User: The target is the Transcription regulator PadR N-terminal domain-containing protein, from bacteria.

Target sequence: MNSLISSDVIRGYNDIIILFMLLEDESYGYEISKNIRRLSEDKYIIKETTLYSTFNRLEKNKYIESFYKDETFGKRRTYYRITPLGRVYYKEKCREWDLTKEVINKFIKES

Starting nanobody, numbered sequentially along its chain: EVQLVESGGGLVQAGGSLRLFCAASGFTFSTYFIAWLRQAPGKRREWVAYIEPDGSAGYADSVRDRFTISRDNAKNTVSLQMNSLKPEDTAIYFCAATDDGSNGRADARFMEFHWGQGTQVTVSS

In silico complex, binder last:
């Protein structure tokens, strides 16, 4: 069963969602994906390709940085942490979301 | 009352210089990450420079070697020296401050974040 929110609807907000997951602590891709699903109450299940393309864009812009943790047995896992610049960007995107809500709400009718 | 106030904007000819200031009241900058961002007409805000509590600074490629950010914790201010100004530097300039785990702890529930109102920089050709 797909999520209740289509990827087309949420496409512009993946930056906010992923940066939110990194506000409190560093994390890795599988954990972030699982927590997005959990926090959205199964309403959003992010595709792996979308997740890693978002990581790449955020890292290129210096909003996150990656590093390896050697978890044992020579296997390494890529972790991500938000940078201070990423926190500034997150807050700017939250402001943009508030404006977006105000605009869209003017065109939504109840009956 | 917590405020950030930008100042020092104005009209300048290309090749000229301006110095912007960001002053804080109601909180102390010394443990804060401070960034300057700018918003040109019809564009989204983009960061241009940042300075960490320890004085480490970073710059966007478009302003590297022309802009210098510095902090004066005793005066509770951060400044942006802008040299060799170009018409493309025309924008409203904002400072932003966050304490987002400057001590290595990043807890969103305790993050403080502040914006200024912006100062206009206009560079004529």
């Amino acid at each position: 069963m797909n999520s209740l929110i289509s990827s087309d609807v949420i496409r512009g907000y993946n930056d906010i969602i992923i940066l939110f997951m990194l506000l409190e602590d560093e994390s890795y891709g599988y954990e972030i994906s699982k927590n997005i699903r959990r926090l959205s109450e199964d309403k959003y299940i992010i595709k792996e390709t979308t997740l890693y393309s978002t990581f790449n864009r955020l890292e290129k812009n210096k909003y996150i940085e990656s590093f390896y943790k050697d978890e044992t047995f020579g296997k390494r896992r890529t972790y991500y942490r938000i940078t201070p610049l990423g926190r500034v960007y997150y807050k700017e995107k939250c402001r943009e979301w508030d404006l977006t809500k105000e605009v869209i709400n003017k065109f939504i009718k109840e009956s | 009352e917590v405020q950030l106030v930008e100042s020092g904007g104005g009209l300048v000819q290309a090749g000229g210089s301006l110095r912007l200031f960001c002053a804080a009241s109601g909180f102390t900058f010394s443990t804060y990450f401070i960034a300057w961002l700018r918003q040109a007409p019809g564009k989204r805000r983009e960061w241009v420079a940042y300075i960490e509590p320890d004085g480490s600074a970073g710059y966007a490629d478009s302003v590297r070697d022309r802009f210098t950010i510095s902090r004066d914790n005793a005066k509770n201010t951060v400044s942006l020296q802008m040299n060799s100004l170009k018409p493309e530097d025309t924008a409203i300039y904002f400072c932003a401050a966050t304490d987002d785990g400057s001590n290595g702890r990043a807890d969103a529930r305790f993050m403080e974040f502040h914006w200024g109102q912006g100062t206009q920089v206009t560079v004529s050709s």

Reply: Every structure and change in binding described here is predicted, not measured.

User: Should the nanobody mutant F33L be considered a downgrade from the starting design?

Reply: Yes, a large predicted downgrade. F33, in CDR1, lies against P84, L85 and V88 on a target helix. With leucine there, the nanobody has no reliably modelled position on the target. Leucine is also hydrophobic, so the ring's size or flat shape may be what matters.

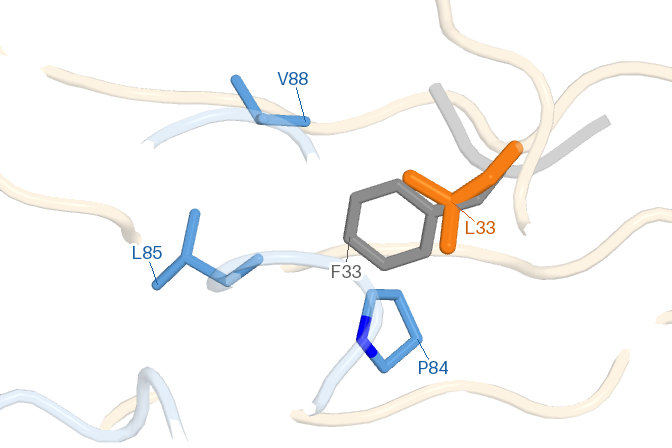
F33L beside target P84, L85 and V88, with the old side chain gray, the new one orange and target residues blue. Here and below, any dashes link polar atoms that lie close in one sampled model; some don't hold up in repeat predictions, and the text doesn't count them.

User: Rate M111F as positive, negative or null for affinity.

Reply: Positive, by prediction, and it becomes the best design so far. M111, in CDR3, touches target R87 and K91. Phenylalanine keeps both and reaches target L23, while binder R44 gains contact with target E96. The ring probably covers more of the greasy surface formed by the leucine and the long carbon stems of arginine and lysine.

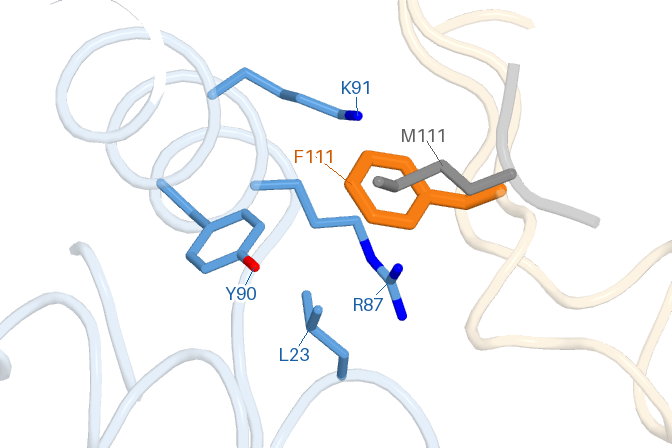
M111F with target L23, R87, Y90 and K91.

User: With M111F in place, should F33L be considered a gain-of-binding mutant?

Reply: No, it is predicted to lose binding heavily. The ring's packing against target P84, L85 and V88 again gives way to an uncertain placement, so the improvement in CDR3 does not appear to compensate.

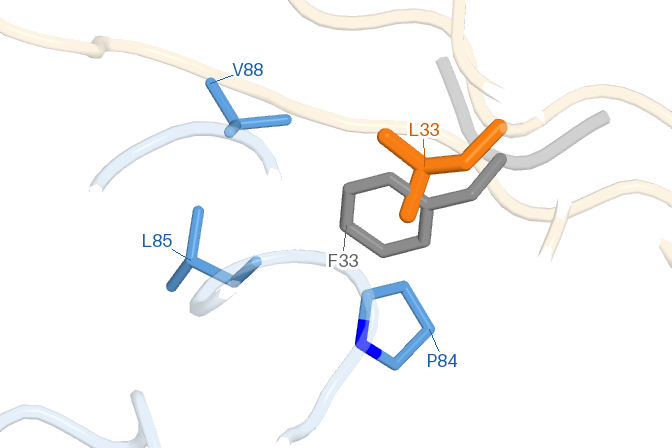
F33L with target P84, L85 and V88.

User: Would ordering F33W give me a better binder than I have now?

Reply: No, a much worse one is expected. No dependable arrangement emerges to replace phenylalanine's fit on target P84, L85 and V88. Tryptophan is aromatic too, but may be too bulky for this spot.

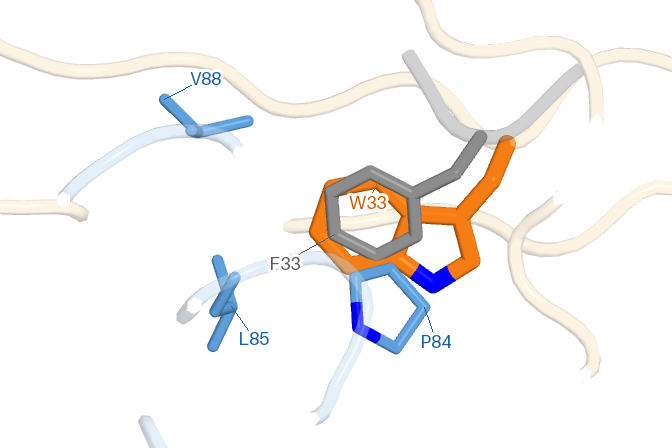
F33W with target P84, L85 and V88.

User: Tell me whether F33V gains or loses affinity.

Reply: It loses a great deal of predicted affinity, and the complex cannot be modelled with confidence. Short, branched valine probably cannot span target P84, L85 and V88 as the ring does.

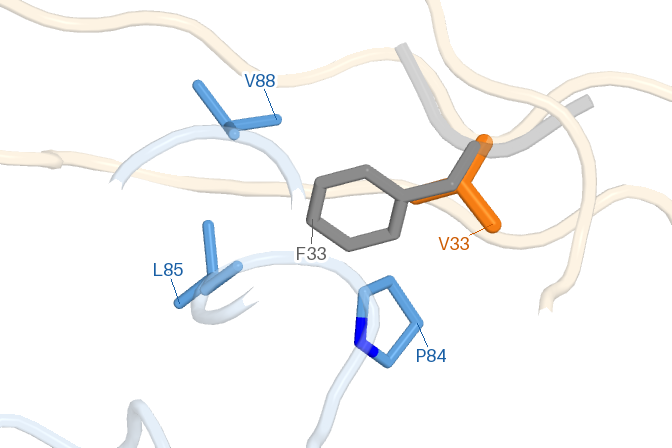
F33V with target P84, L85 and V88.

User: Is Y50E a downgrade from the best design so far?

Reply: Yes, a severe one in the prediction. Y50, in CDR2, rests on target L85, and the mutant has no convincing bound position. A likely reason is that glutamate removes aromatic packing and puts a charge, which prefers water, beside a hydrophobic side chain.

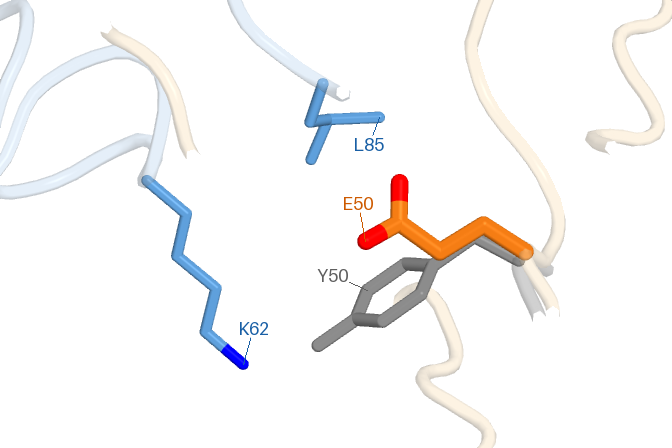
Y50E laid onto the earlier design's pose, with target K62 and L85.

User: How does F111I rate for affinity: positive, negative or null?

Reply: Negative, as computed. F111 contacts target L23, R87 and K91, whereas isoleucine keeps only R87. This suggests that the position needs reach and breadth as well as hydrophobicity, and F111 stays.

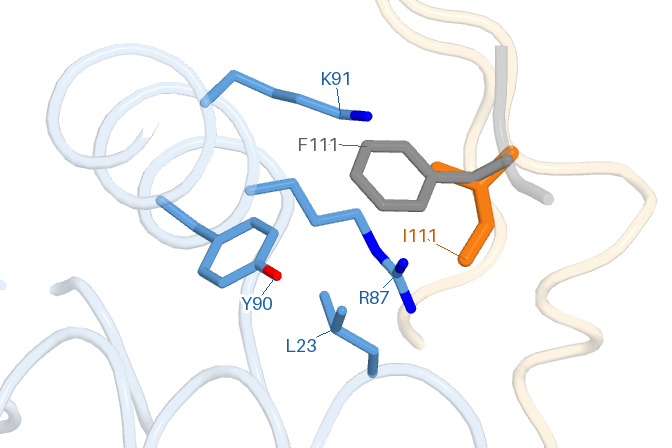
F111I with target L23, R87, Y90 and K91.

User: Does F113R count as a gain-of-binding mutant?

Reply: No, predicted binding falls sharply. F113, in CDR3, sits against target V88 and K91, and with arginine the docking becomes uncertain. A positive charge plausibly suits neither the nonpolar valine nor the positively charged lysine.

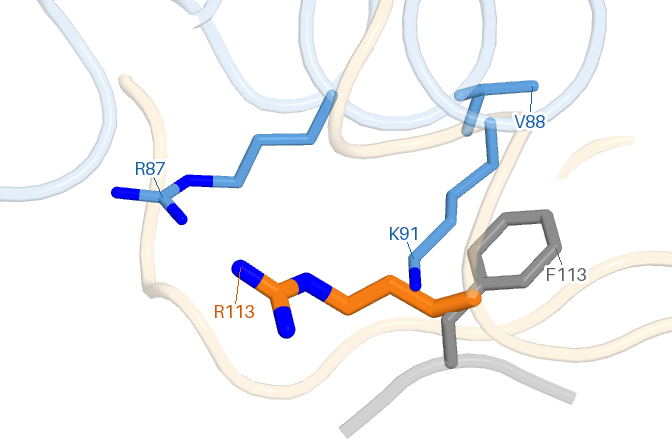
F113R laid onto the earlier design's pose, with target R87, V88 and K91.

User: Would I get a better binder by ordering D107S?

Reply: Yes, a better binder is predicted, and D107S joins M111F in the best design so far. Neither aspartate nor serine at this CDR3 position holds a lasting contact with the target here, so contacts do not explain the gain. In the starting design D107 lies near target E24, which makes relief of charge repulsion a possibility.

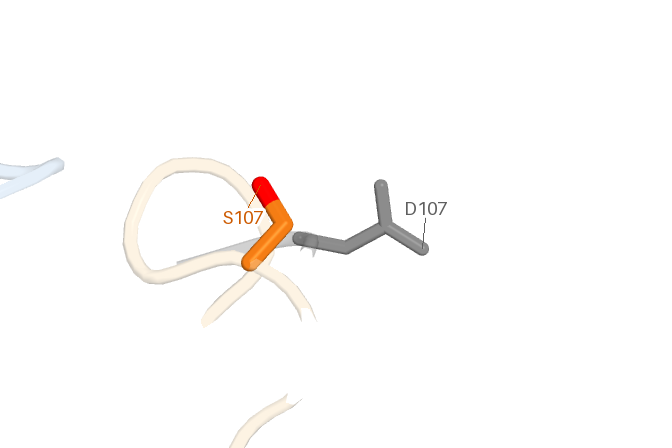
D107S, with no target residue close enough to be drawn.

User: Does R109I+F113L gain or lose affinity?

Reply: It loses predicted affinity. In CDR3, R109 has no consistent partner, while isoleucine reaches target F20 and L23. L113 retains phenylalanine's contacts with target V88 and K91. Binder W47 and W115 pick up target K62 and V88 respectively, and binder A108 forms a backbone hydrogen bond to target R87. However, binder F33 leaves target V88, and binder R45 leaves target R95. New contacts need not mean a better fit, and neither substitution can be blamed alone.

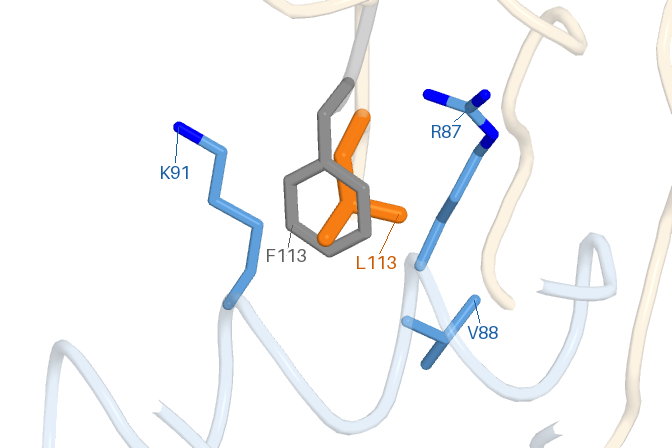
F113L with target R87, V88 and K91.

User: Now that D107S is present, should F33W be considered a downgrade?

Reply: Yes, a large computed downgrade. Tryptophan touches target P84 and L85 but misses V88. Binder R109 gains target L23, while binder W115 loses target E92. The larger ring may disturb how the surrounding surfaces meet, though these shifts do not clearly explain so large a drop.

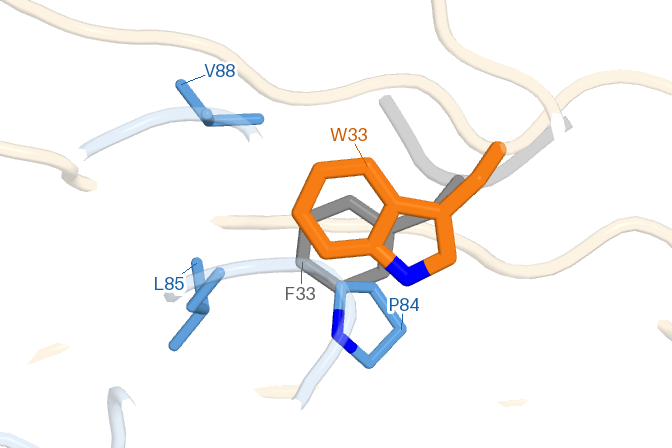
F33W with target P84, L85 and V88.

User: Is R109A positive, negative or null for affinity?

Reply: Most likely null, according to the prediction. Arginine makes no stable contact, and alanine's new contact with target E24 brings no evident benefit. The long side chain seems dispensable, but the substitution is not carried forward.

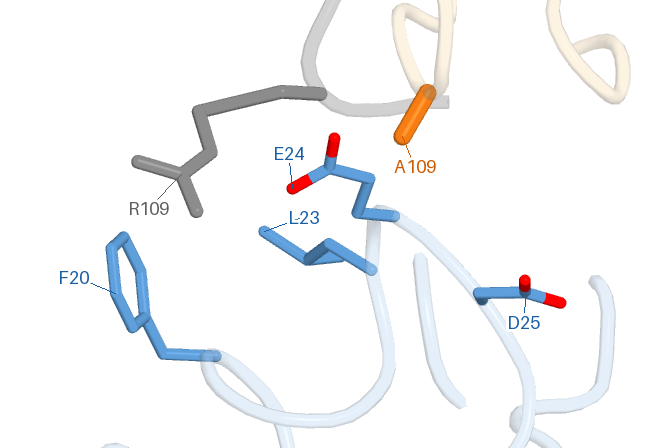
R109A with target F20, L23, E24 and D25.

User: Should T98D+D99H be considered a gain-of-binding mutant?

Reply: No, it is expected to lose much of its binding. In CDR3, T98 touches target P84 and hydrogen-bonds to target R87, while D99 makes a backbone hydrogen bond to the same arginine. The mutant cannot be placed reliably. The pair may upset the loop shape behind those bonds, but their separate effects are unknown.

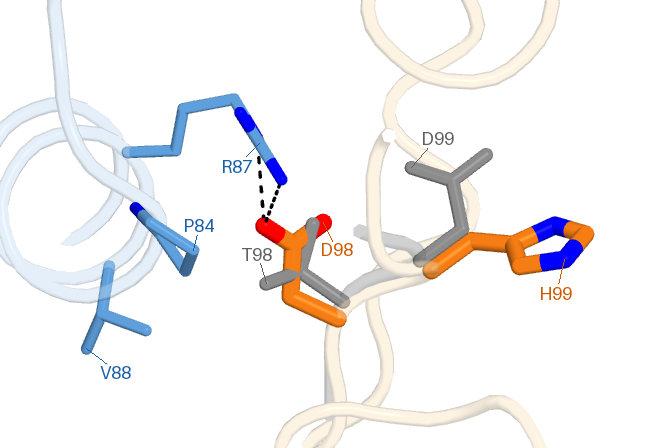
T98D+D99H with target P84, R87 and V88.

User: Would ordering F33Y improve on the binder I have now?

Reply: No, it is modelled as a far worse binder. Tyrosine keeps target P84 but loses L85 and V88. It adds only a hydroxyl, which suggests that this nonpolar patch has no room or hydrogen-bond partner for one.

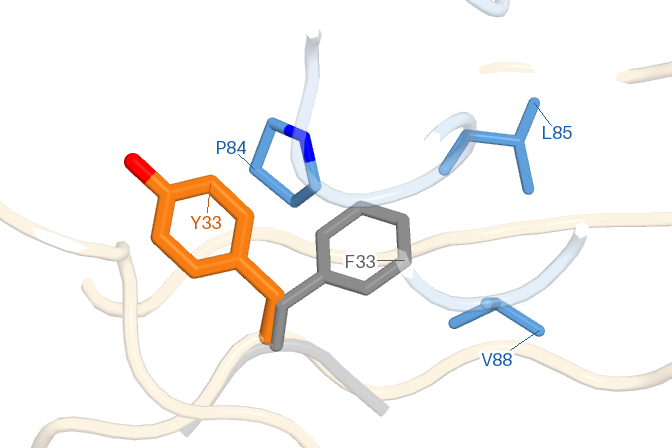
F33Y with target P84, L85 and V88.

User: Tell me whether F33L gains or loses affinity on top of D107S+M111F.

Reply: It loses predicted affinity by a wide margin. Leucine reaches only target P84, where phenylalanine also covers L85 and V88. This supports the idea that hydrophobicity cannot stand in for a matching shape.

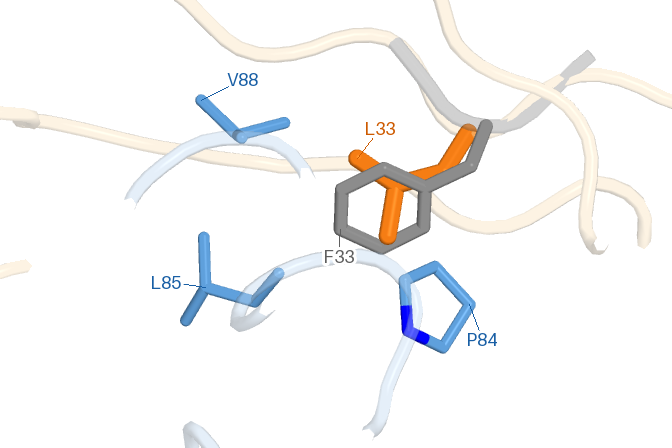
F33L with target P84, L85 and V88.

User: Is A108D+F113L a downgrade from the best design so far?

Reply: Yes, a steep predicted downgrade. A108, in CDR3, touches target E24, and aspartate gives up that contact, perhaps because the negative charges repel. L113 still meets target V88 and K91. Binder W47 gains contact with target K62 and a hydrogen bond to the backbone of target N61, and binder W115 trades target E92 for V88. Binder F33 and R45 lose target V88 and R95 respectively. F113L is never tried alone, so its share of the loss is unclear.

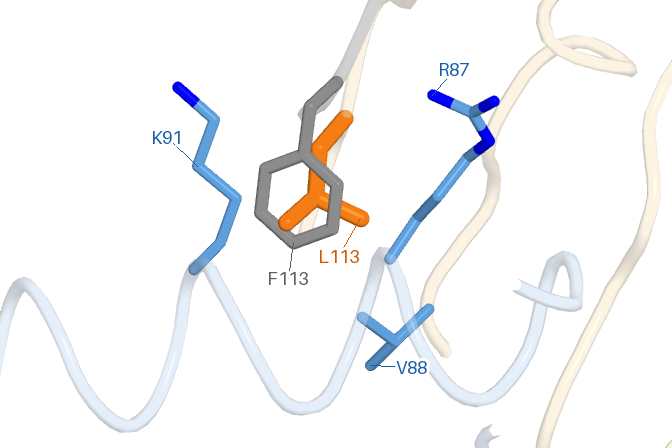
F113L with target R87, V88 and K91.

User: Rate D100V+F113V as positive, negative or null for affinity.

Reply: Positive in the prediction, and both substitutions are kept. D100, in CDR3, only grazes target P84 and R87, whereas valine settles against P84, plausibly a better match for proline's nonpolar ring. V113 maintains the contacts with target V88 and K91. Binder W47 gains target K62 and binder W115 gains target V88, while binder R45 stops packing against target R95. Those shifts also occur in the less favorable F113L pairs, so they do not explain the gain on their own. The credit belongs to the two substitutions together.

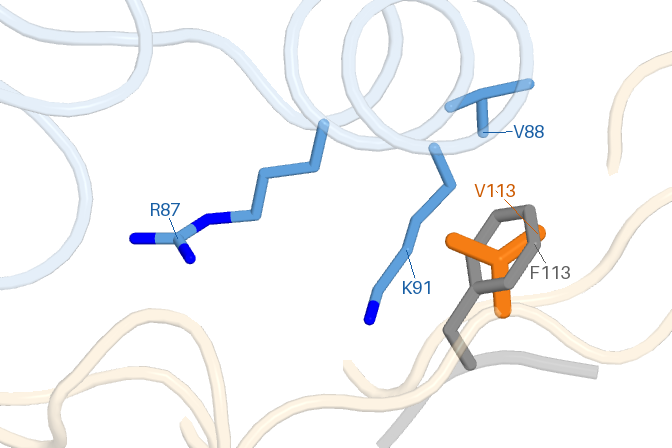
F113V with target R87, V88 and K91.

User: Which design is best overall?

Reply: The one carrying D100V+D107S+M111F+F113V. It is predicted to bind far better than the starting design, with moderate confidence in the modelled interface.

Its sequence: EVQLVESGGGLVQAGGSLRLFCAASGFTFSTYFIAWLRQAPGKRREWVAYIEPDGSAGYADSVRDRFTISRDNAKNTVSLQMNSLKPEDTAIYFCAATDVGSNGRASARFFEVHWGQGTQVTVSS

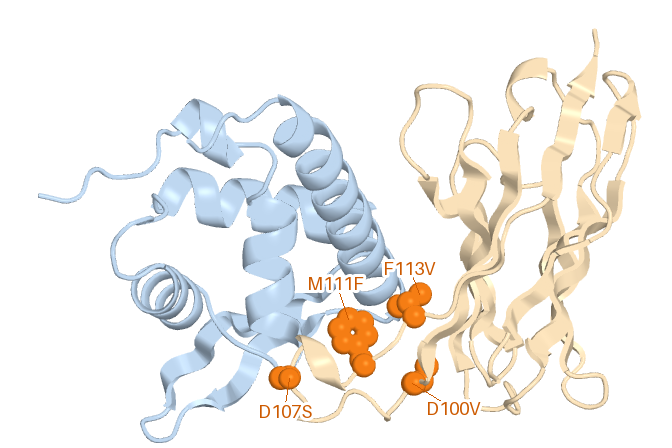
The whole final complex, with the target pale blue, the binder pale orange and the side chains that differ from the start as orange spheres.

User: What does this target want from a binder?

Reply: The predictions favor closely fitted hydrophobic cover over the target helix bearing P84, L85, R87, V88 and K91. Binder position 33 favors phenylalanine, which ends up against target P84 and L85, over leucine, valine, tyrosine or tryptophan. Binder position 111 also favors phenylalanine, spanning target L23, R87, Y90 and K91. Binder Y50 covers target L85, and valines at binder positions 100 and 113 work as a pair, the first on target P84 and the second on V88 and K91. The nanobody framework adds packing through L37, W47 and W115, and a salt bridge from R45 to target E92, though no substitution tests these.

The predictions also favor serine over aspartate at binder position 107. They disfavor shortening F111 to isoleucine, changing the hydrogen-bonding stretch with T98D+D99H, and both combinations containing F113L. They weigh heavily against replacing a packed aromatic ring with a charge, as in Y50E or F113R.